# Fitting a nanobody to a helical surface of mixed character

A helical surface that mixes greasy and charged side chains poses an awkward chemical problem. Covering the grease is usually favorable, but any polar group buried along with it loses its water and needs a new partner. The target here, an HTH DtxR-type domain-containing protein, offered such a surface to a nanobody.

Every structure and binding effect below was computed, and none was measured.

Target sequence: MADAQKPLTPSAIKYLLTLLELCQKDAGARCMDIAEQLRVTKPSVHSMIENLCAAGLAEKKKYGTVFLTPEGRMQAERYAVCCSLLRGRMQQTLGLNEEDARSAACAVLAQLPDAVPQMMERLSRGY

Starting nanobody: EVQLVESGGGVVQPGGSLRLSCVASRITSTYNYMAWYRQTPGNQRDWLATISDYGTAFYADSVKGRFTVSRDNAKNTVYLQMNSLRPEDTALYYCRDLDRDYWGQGTLVTVSS

Predicted complex (target, then binder):
């Protein structure tokens, strides 16, 4: 579980979601691929990965690959579920296509990390 | 096109157990998040549990400790094990594909003596 005393930053959430996508089926993620997908510099990626490792959410392997720890995957999946639910609401309410709704939902979730538990509960309710 | 079919509902005594199944007609996306909900007449559907394709599970407080969600990806099936059932668990139970927002038709669970 994430430490209740240190909520994740918007940037950390974006990295967790990116790692979840890149680490499909237990494949690790290279810092180069993370940098390309998030359109940030490799030094920025290295800095954030060090922070996630210190928080117990990621680990680095030889050959420069990054894996989510079990706790990191649990946190990333929590945000991903919230993002999926919010995307659905945006498609229904705003008429956005799936790609735009997904992008918008992830942006909202990343900017409001402290609201995620409340949003998760409300978005998970039946309609 | 994906169709979700719930089964395993029925009549059970208070304190009893049931296992619900949800079978998908074909393989869903790589980010396959499946969820269980229930609905009583006149109320909104209540979320109960969510499970990822890697088996990470999340539960509503109302069922935590009594219900367990699990999955068998080889059979495209998600399960809801319900223990220590109470009359208030009587409801129509639905599974939902969160990635594509598909719902099943529901399976009825009745808990009564």
């Amino acid at each position: 579980m994430a430490d209740a005393q240190k909520p994740l930053t918007p940037s950390a959430i974006k990295y967790l979601l990116t790692l979840l996508e890149l680490c499909q089926k237990d494949a690790g993620a290279r810092c180069m691929d993370i940098a390309e997908q998030l359109r940030v510099t490799k030094p920025s990626v290295h800095s954030m990965i060090e922070n996630l490792c210190a928080a117990g959410l990621a680990e680095k392997k030889k050959y420069g690959t990054v894996f989510l720890t079990p706790e990191g995957r649990m946190q990333a999946e929590r945000y991903a579920v919230c993002c999926s639910l919010l995307r659905g609401r945006m498609q229904q309410t705003l008429g956005l296509n799936e790609e735009d709704a997904r992008s918008a939902a992830c942006a909202v979730l990343a900017q409001l990390p402290d609201a995620v538990p409340q949003m998760m509960e409300r978005l998970s309710r039946g309609y | 096109e994906v169709q979700l079919v719930e089964s395993g509902g029925g009549v059970v005594q208070p304190g009893g157990s049931l296992r619900l199944s949800c079978v998908a007609s074909r393989i869903t996306s790589t980010y396959n998040y499946m969820a269980w909900y229930r609905q009583t007449p006149g109320n909104q559907r209540d979320w109960l549990a969510t499970i990822s394709d890697y088996g990470t599970a999340f539960y509503a407080d109302s069922v935590k400790g009594r219900f367990t969600v699990s999955r068998d990806n080889a059979k495209n099936t998600v399960y809801l094990q319900m223990n220590s059932l109470r009359p208030e668990d009587t409801a129509l139970y639905y599974c939902r594909d969160l990635d594509r927002d598909y719902w099943g038709q529901g399976t009825l669970v009745t808990v009564s003596s």

Residues are numbered sequentially along each chain, without an antibody numbering scheme. All mutations were in the nanobody, and each candidate was compared with its parent, the best design up to that point.

## Y31S/Y33F/D99T

In CDR1, Tyr31 packed against and hydrogen-bonded to the target's Leu20, Glu21 and Gln24, while Tyr33 lay on its Ala80 and Val81. In CDR3, the backbone of Asp99 bonded to target Arg87. From what the model said, Y31S/Y33F/D99T likely diminished binding. No reliable pose emerged, and the loss could not be assigned to any one mutation.

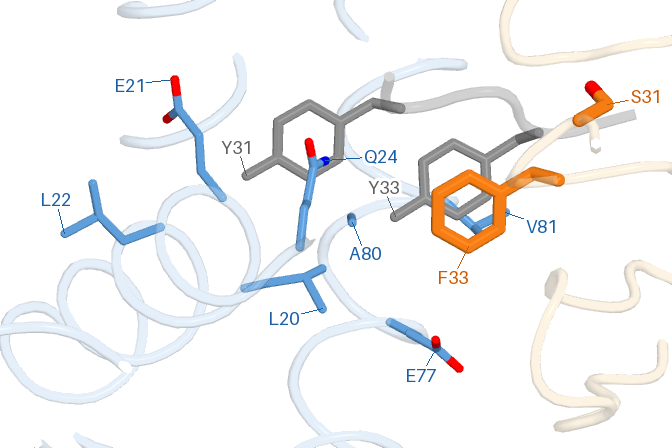
Y31S and Y33F near target Leu20, Gln24, Ala80 and Val81, with old side chains in gray, new ones in orange and target residues in blue. Only one of the repeated predictions is pictured each time, with dashes for its possible hydrogen bonds; the description keeps to bonds found in a majority of the models.

## Y31G/F58Y

The next candidate stripped away the Tyr31 side chain and added a hydroxyl to CDR2's Phe58, which rested on target Met74, Glu77 and Arg78. With Y31G/F58Y in place, the binder was predicted to underperform the parent. Its placement was uncertain, so lost packing and an awkwardly buried hydroxyl both remained possible causes.

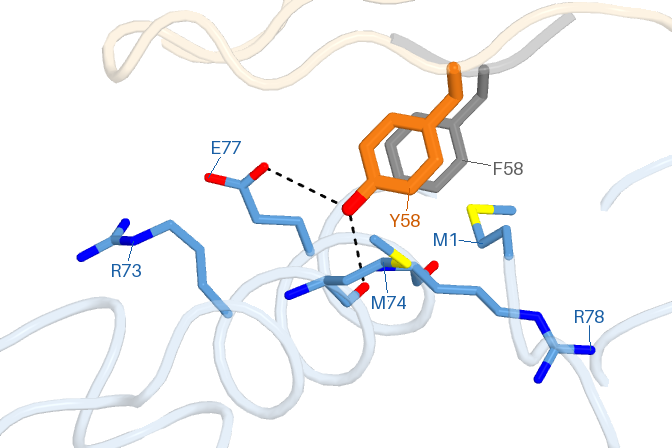
F58Y beside target Met74, Glu77 and Arg78.

## T56A

Thr56 in CDR2 touched target Glu77 and hydrogen-bonded to it. For T56A, predicted binding worsened. Alanine has no hydroxyl to offer a carboxylate, a plausible cost, though there was no dependable pose to check it against.

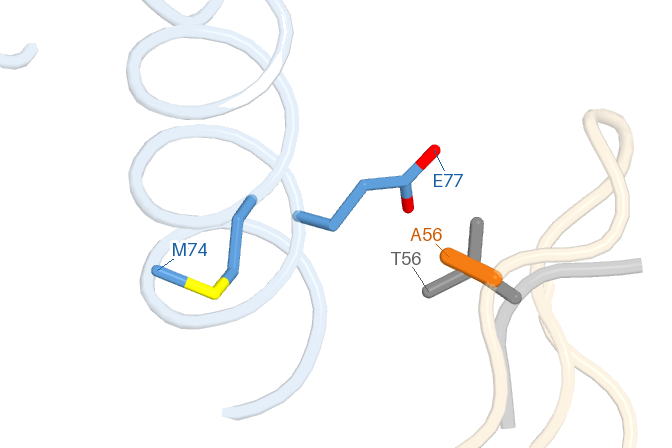
T56A near target Met74 and Glu77.

## Y31I

Here the only change was to Tyr31, the partner of target Leu20, Glu21 and Gln24. Given Y31I, the variant was expected to roughly equal the parent. That hinted that tyrosine was dispensable, although the model could not place this candidate with confidence. The starting design remained the parent.

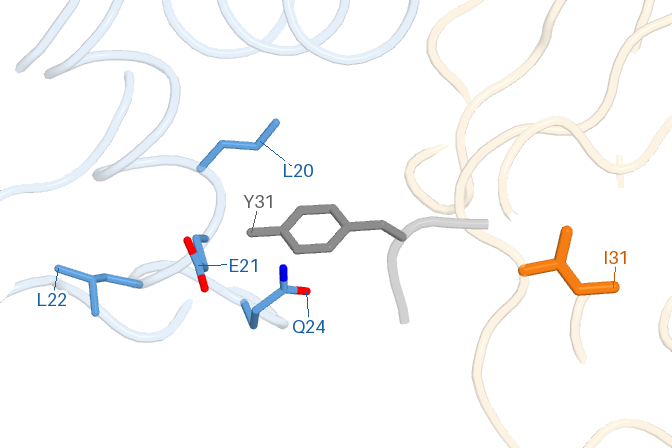
Y31I laid onto the earlier design's pose, by target Leu20, Glu21 and Gln24.

## L98I

Leu98 in CDR3 sat against target Leu85, with its backbone bonded to target Ser84 and Arg87. In the L98I variant, the modelled interaction was strengthened. Isoleucine kept the Leu85 contact without those hydrogen bonds. Its branch near the backbone may have suited the loop, but the contacts alone did not explain the gain. This became the parent.

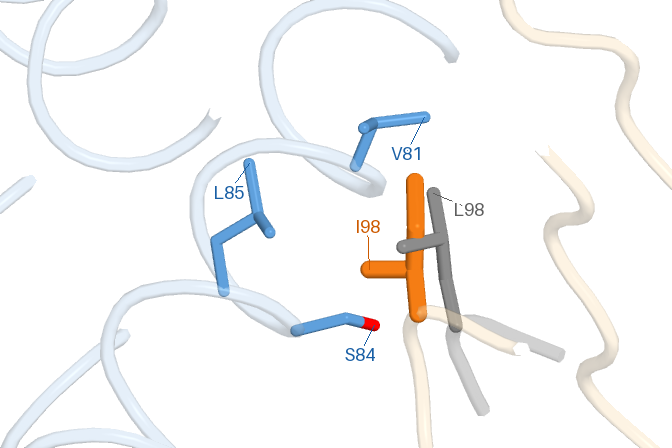
L98I alongside target Val81, Ser84 and Leu85.

## T56A on the Ile98 parent

In this parent, Thr56 leaned on target Met74. According to the model, T56A likely weakened binding again. No trustworthy pose resulted, but the smaller side chain may have given up useful packing, and threonine stayed.

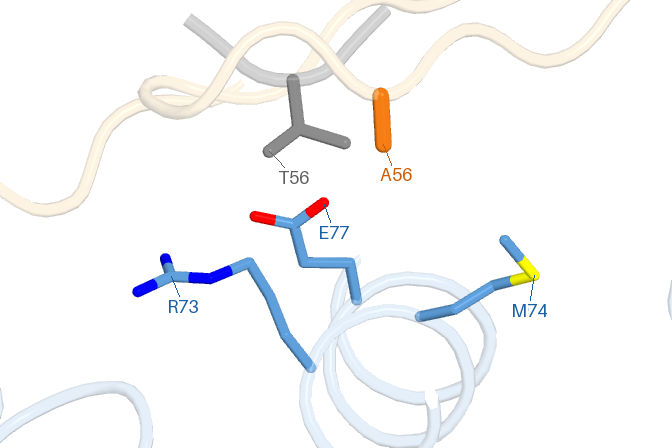
T56A near target Arg73, Met74 and Glu77.

## S52G

Ser52 in CDR2 donated a hydrogen bond to target Glu77. With S52G in place, the binder was predicted to outbind the parent by a wide margin.

Glycine only grazed target Glu77 and Val81, but contacts appeared elsewhere: binder Tyr33 met target Ser84, and the framework's Tyr37 and Gln44 reached target Tyr127 and Gly126, respectively. Removing the side chain probably let the nanobody settle more favorably against the helix, which was worth more than the lost bond. Gly52 was carried forward.

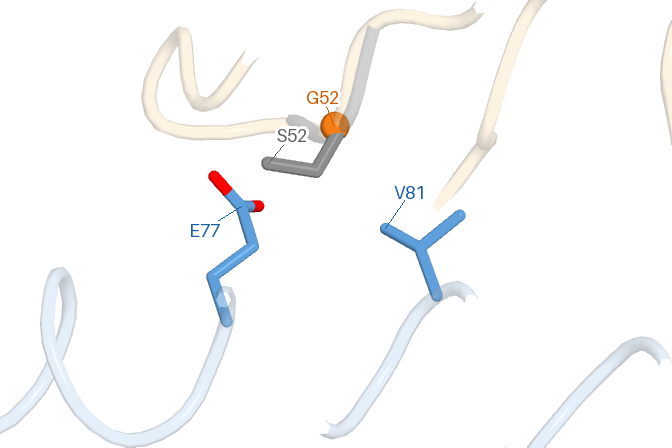
S52G by target Glu77 and Val81, with the old binder laid onto the new pose.

## D53Y/T56A

Asp53 and Thr56 both now bonded to target Glu77 through their backbones. Thr56 also used its hydroxyl and packed against target Glu77 and Arg78. Under D53Y/T56A, computed binding improved.

Both backbone bonds survived, and Ala56 kept the packing, so the hydroxyl seemed expendable in this pose. Removing an acid near Glu77 may also have helped, but neither mutation was tested alone on this parent. Both were kept.

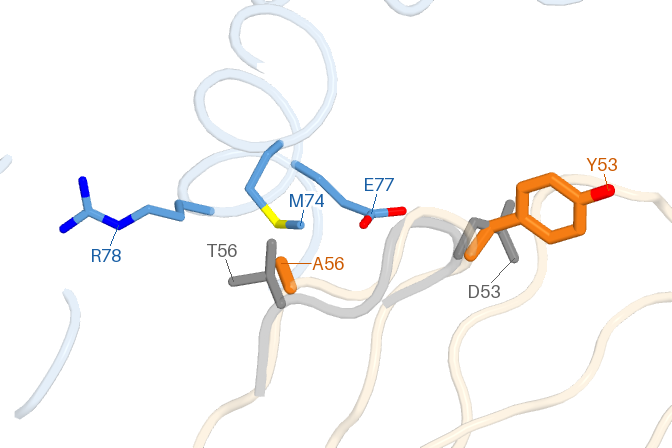
D53Y and T56A around target Met74, Glu77 and Arg78.

## G52M

Gly52 made only glancing contact with target Glu77 and Val81. Given G52M, the variant was expected to fall far short of the parent. Methionine packed on both residues, yet binder Tyr33 lost target Ser84, and framework Trp47 lost target Met120 and Glu121. Despite a couple of new contacts elsewhere, the long side chain seemed to act as a wedge.

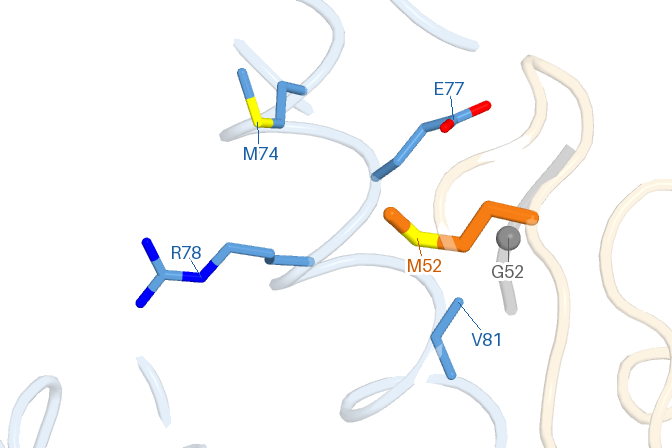
G52M among target Glu77, Arg78 and Val81.

## Y54W

CDR2's Tyr54 lay against target Leu20, Arg73 and Glu77, bonding to the last through its backbone. In the Y54W variant, the predicted interaction was preserved. Tryptophan let go of Leu20 but kept the rest, suggesting that either ring could serve. Tyrosine stayed.

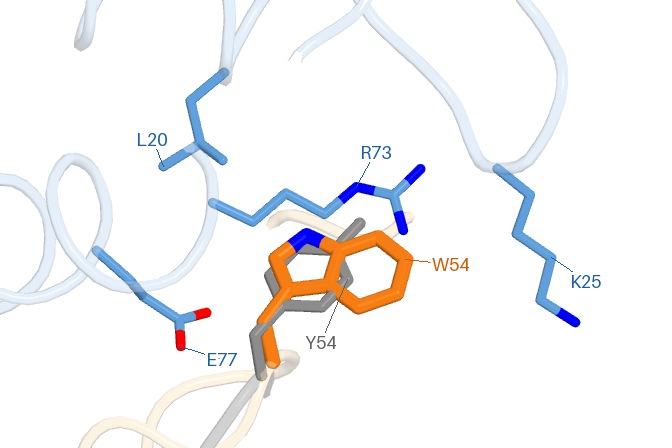
Y54W near target Leu20, Arg73 and Glu77.

## R100D

Arg100 in CDR3 had no lasting contact with the target. By the model's account, R100D likely had no effect on binding. Aspartate found no partner either, which probably explains why reversing the charge mattered so little. It was not adopted.

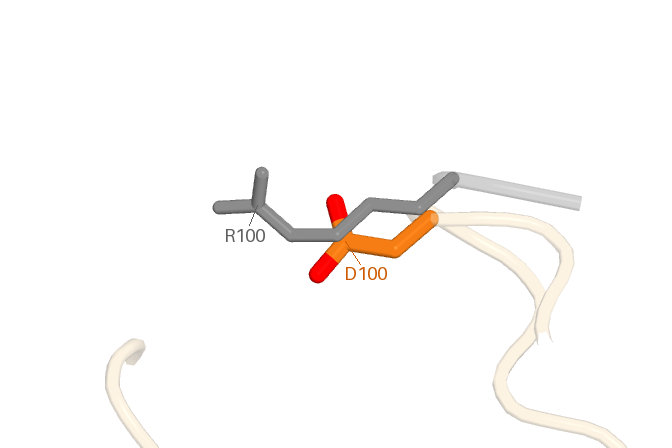
R100D, with no target residue close enough to be drawn.

## A56V

Ala56 touched target Glu77 and Arg78, with a backbone bond to Glu77. With A56V in place, the binder appeared in the model to match the parent. Valine added target Met74, and binder Phe58 reached target Val116, but the extra contact brought no clear benefit. Alanine was retained.

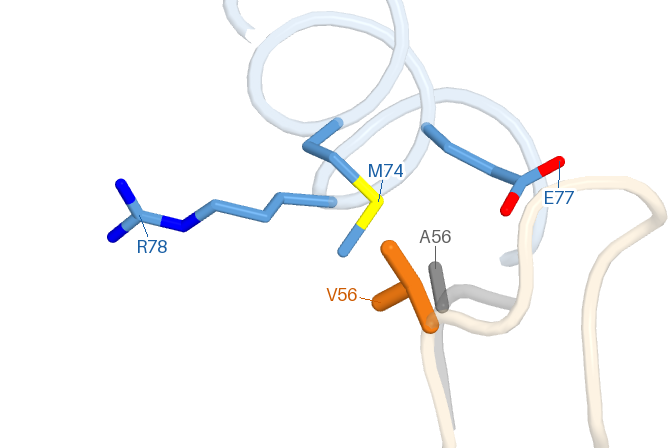
A56V against target Met74, Glu77 and Arg78.

## G55M/F58L

In CDR2, Gly55 gave a backbone bond to target Glu77, and Phe58 spanned target Arg78, Val81 and Met120. For G55M/F58L, predicted binding worsened sharply.

Met55 kept the bond, but Leu58 no longer reached Arg78. Binder Thr50 moved from target Met120 to Val81, and binder Asp61 came near the like-charged target Glu121. Losing the broad ring could have been responsible, as could straining a turn that needed glycine.

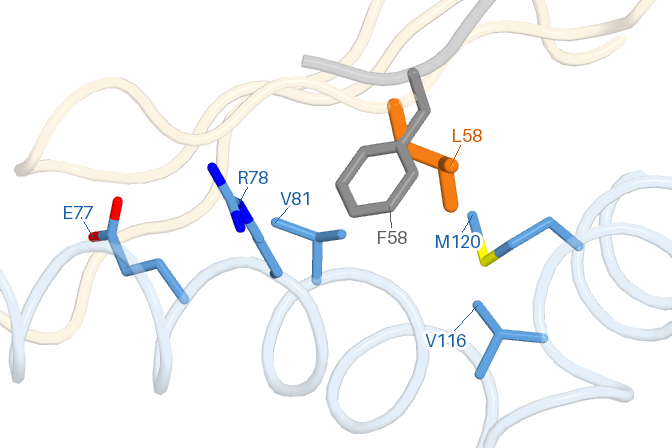
F58L facing target Arg78, Val81 and Met120.

## G52S

This candidate put serine back where Gly52 skimmed target Glu77 and Val81. Given G52S, the variant was expected to bind much less well than the parent. The hydrogen bond to Glu77 returned, but the pose shifted, and framework Tyr37 and Arg45 lost their hold on target Tyr127. Together with the methionine result, this suggested that even a small side chain at position 52 disturbed the wider fit.

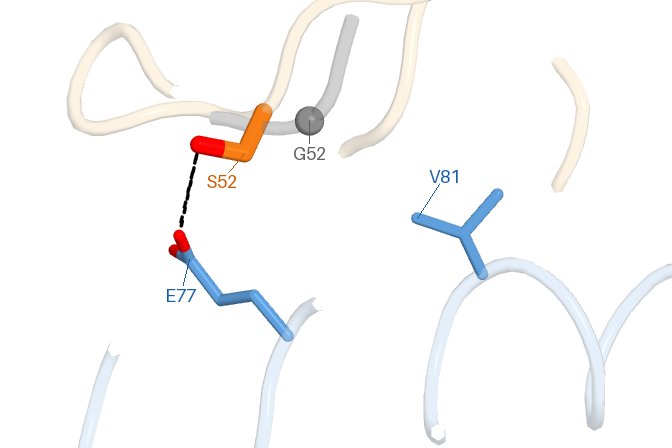
G52S next to target Glu77 and Val81.

## Y31H/A57T/D99N

By now Tyr31 packed only on target Gln24, and CDR2's Ala57 had no steady partner. Asp99 hydrogen-bonded to target Ser84 and formed a salt bridge with target Arg87. In the Y31H/A57T/D99N variant, the computed interaction was strengthened.

His31 just brushed Gln24, Thr57 made no steady contact, and Asn99 kept the Ser84 bond without the salt bridge. These contacts offered no explanation for the gain, and no mutation could be singled out. All three entered the parent.

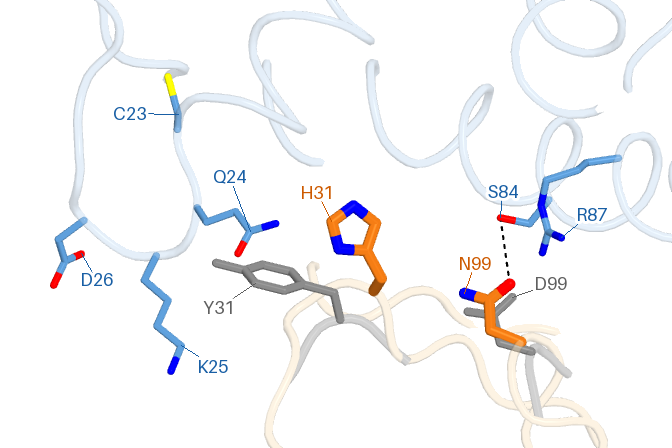
Y31H and D99N with target Gln24, Ser84 and Arg87.

## Y53R

Tyr53 engaged target Glu77 through its backbone. The model indicated that Y53R likely diminished binding. Arginine kept that bond but formed no salt bridge with the nearby acid. Binder Phe58 gained target Val116, while Ile98 and Asn99 lost target Leu85 and Ser84, so a loosened CDR3 may have been the cost. The parent was unchanged.

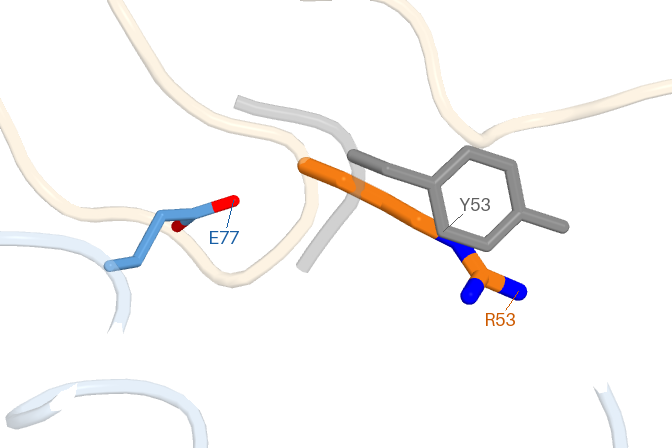
Y53R beside target Glu77.

## T28I

Thr28 in CDR1 made no consistent contact with the target. With T28I in place, predicted binding was level with the parent's. Isoleucine also stayed off the surface, and a new bond from binder Asn99 to target Arg87 made no evident difference. The mutation was dropped.

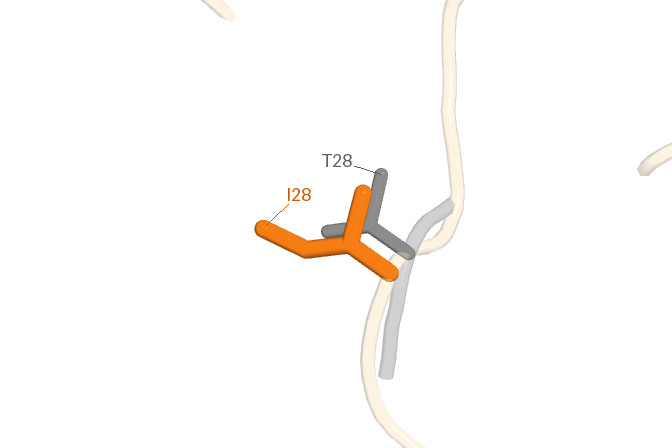
T28I, with no target residue within drawing range.

## Y33W

Tyr33 covered target Glu77, Ala80, Val81 and Ser84. For Y33W, modelled binding held. Tryptophan covered the same patch and added a hydrogen bond to Glu77, while binder Phe58 reached target Val116. However, Ile98 and Asn99 lost target Leu85 and Ser84, so gains and losses may have cancelled. Tyrosine was kept.

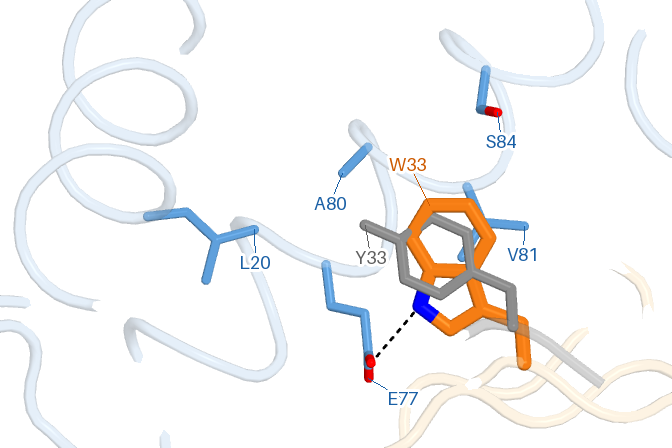
Y33W over target Glu77, Ala80, Val81 and Ser84.

## The resulting nanobody

The best design carried Y31H/S52G/D53Y/T56A/A57T/L98I/D99N. It was predicted to bind far better than the starting nanobody, with a confidently modelled interface.

Final sequence: EVQLVESGGGVVQPGGSLRLSCVASRITSTHNYMAWYRQTPGNQRDWLATIGYYGATFYADSVKGRFTVSRDNAKNTVYLQMNSLRPEDTALYYCRDINRDYWGQGTLVTVSS

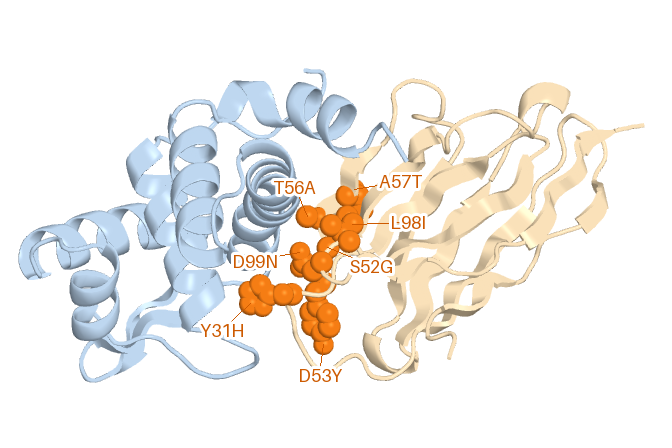
The final complex, with the target in pale blue, the binder in pale orange and side chains that differ from the start as orange spheres.

## What the predictions favor

Above all, the predictions favored a CDR2 that could sit close around target Glu77, bonding to it through the backbone of binder residues 53 to 56. Glycine at 52 appeared to make room for this. Tyrosine beat arginine at 53, either tyrosine or tryptophan served at 54, and alanine or valine sufficed at 56 once Gly52 and Tyr53 were present.

Around that loop, the modelled interface relied on broad rings and hydrophobic contact. An aromatic at binder position 33 covered target Ala80 and Val81, Phe58 spanned target Arg78, Val81 and Met120, and Ile98 met target Leu85. Neutral Asn99 supplied a bond to target Ser84. The framework, never mutated, contributed too: Trp47 lay on target Met120, Glu121 and Ser124, while Tyr37, Gln44, Arg45 and Trp103 joined CDR3's Arg96 around target Tyr127.

The predictions argued against a side chain at 52, whether polar or greasy, and against replacing Gly55 and Phe58 together. Changes at the non-contacting positions 28 and 100 offered nothing. On this surface, an added hydrogen bond or contact was not expected to help if it unseated the rest of the nanobody.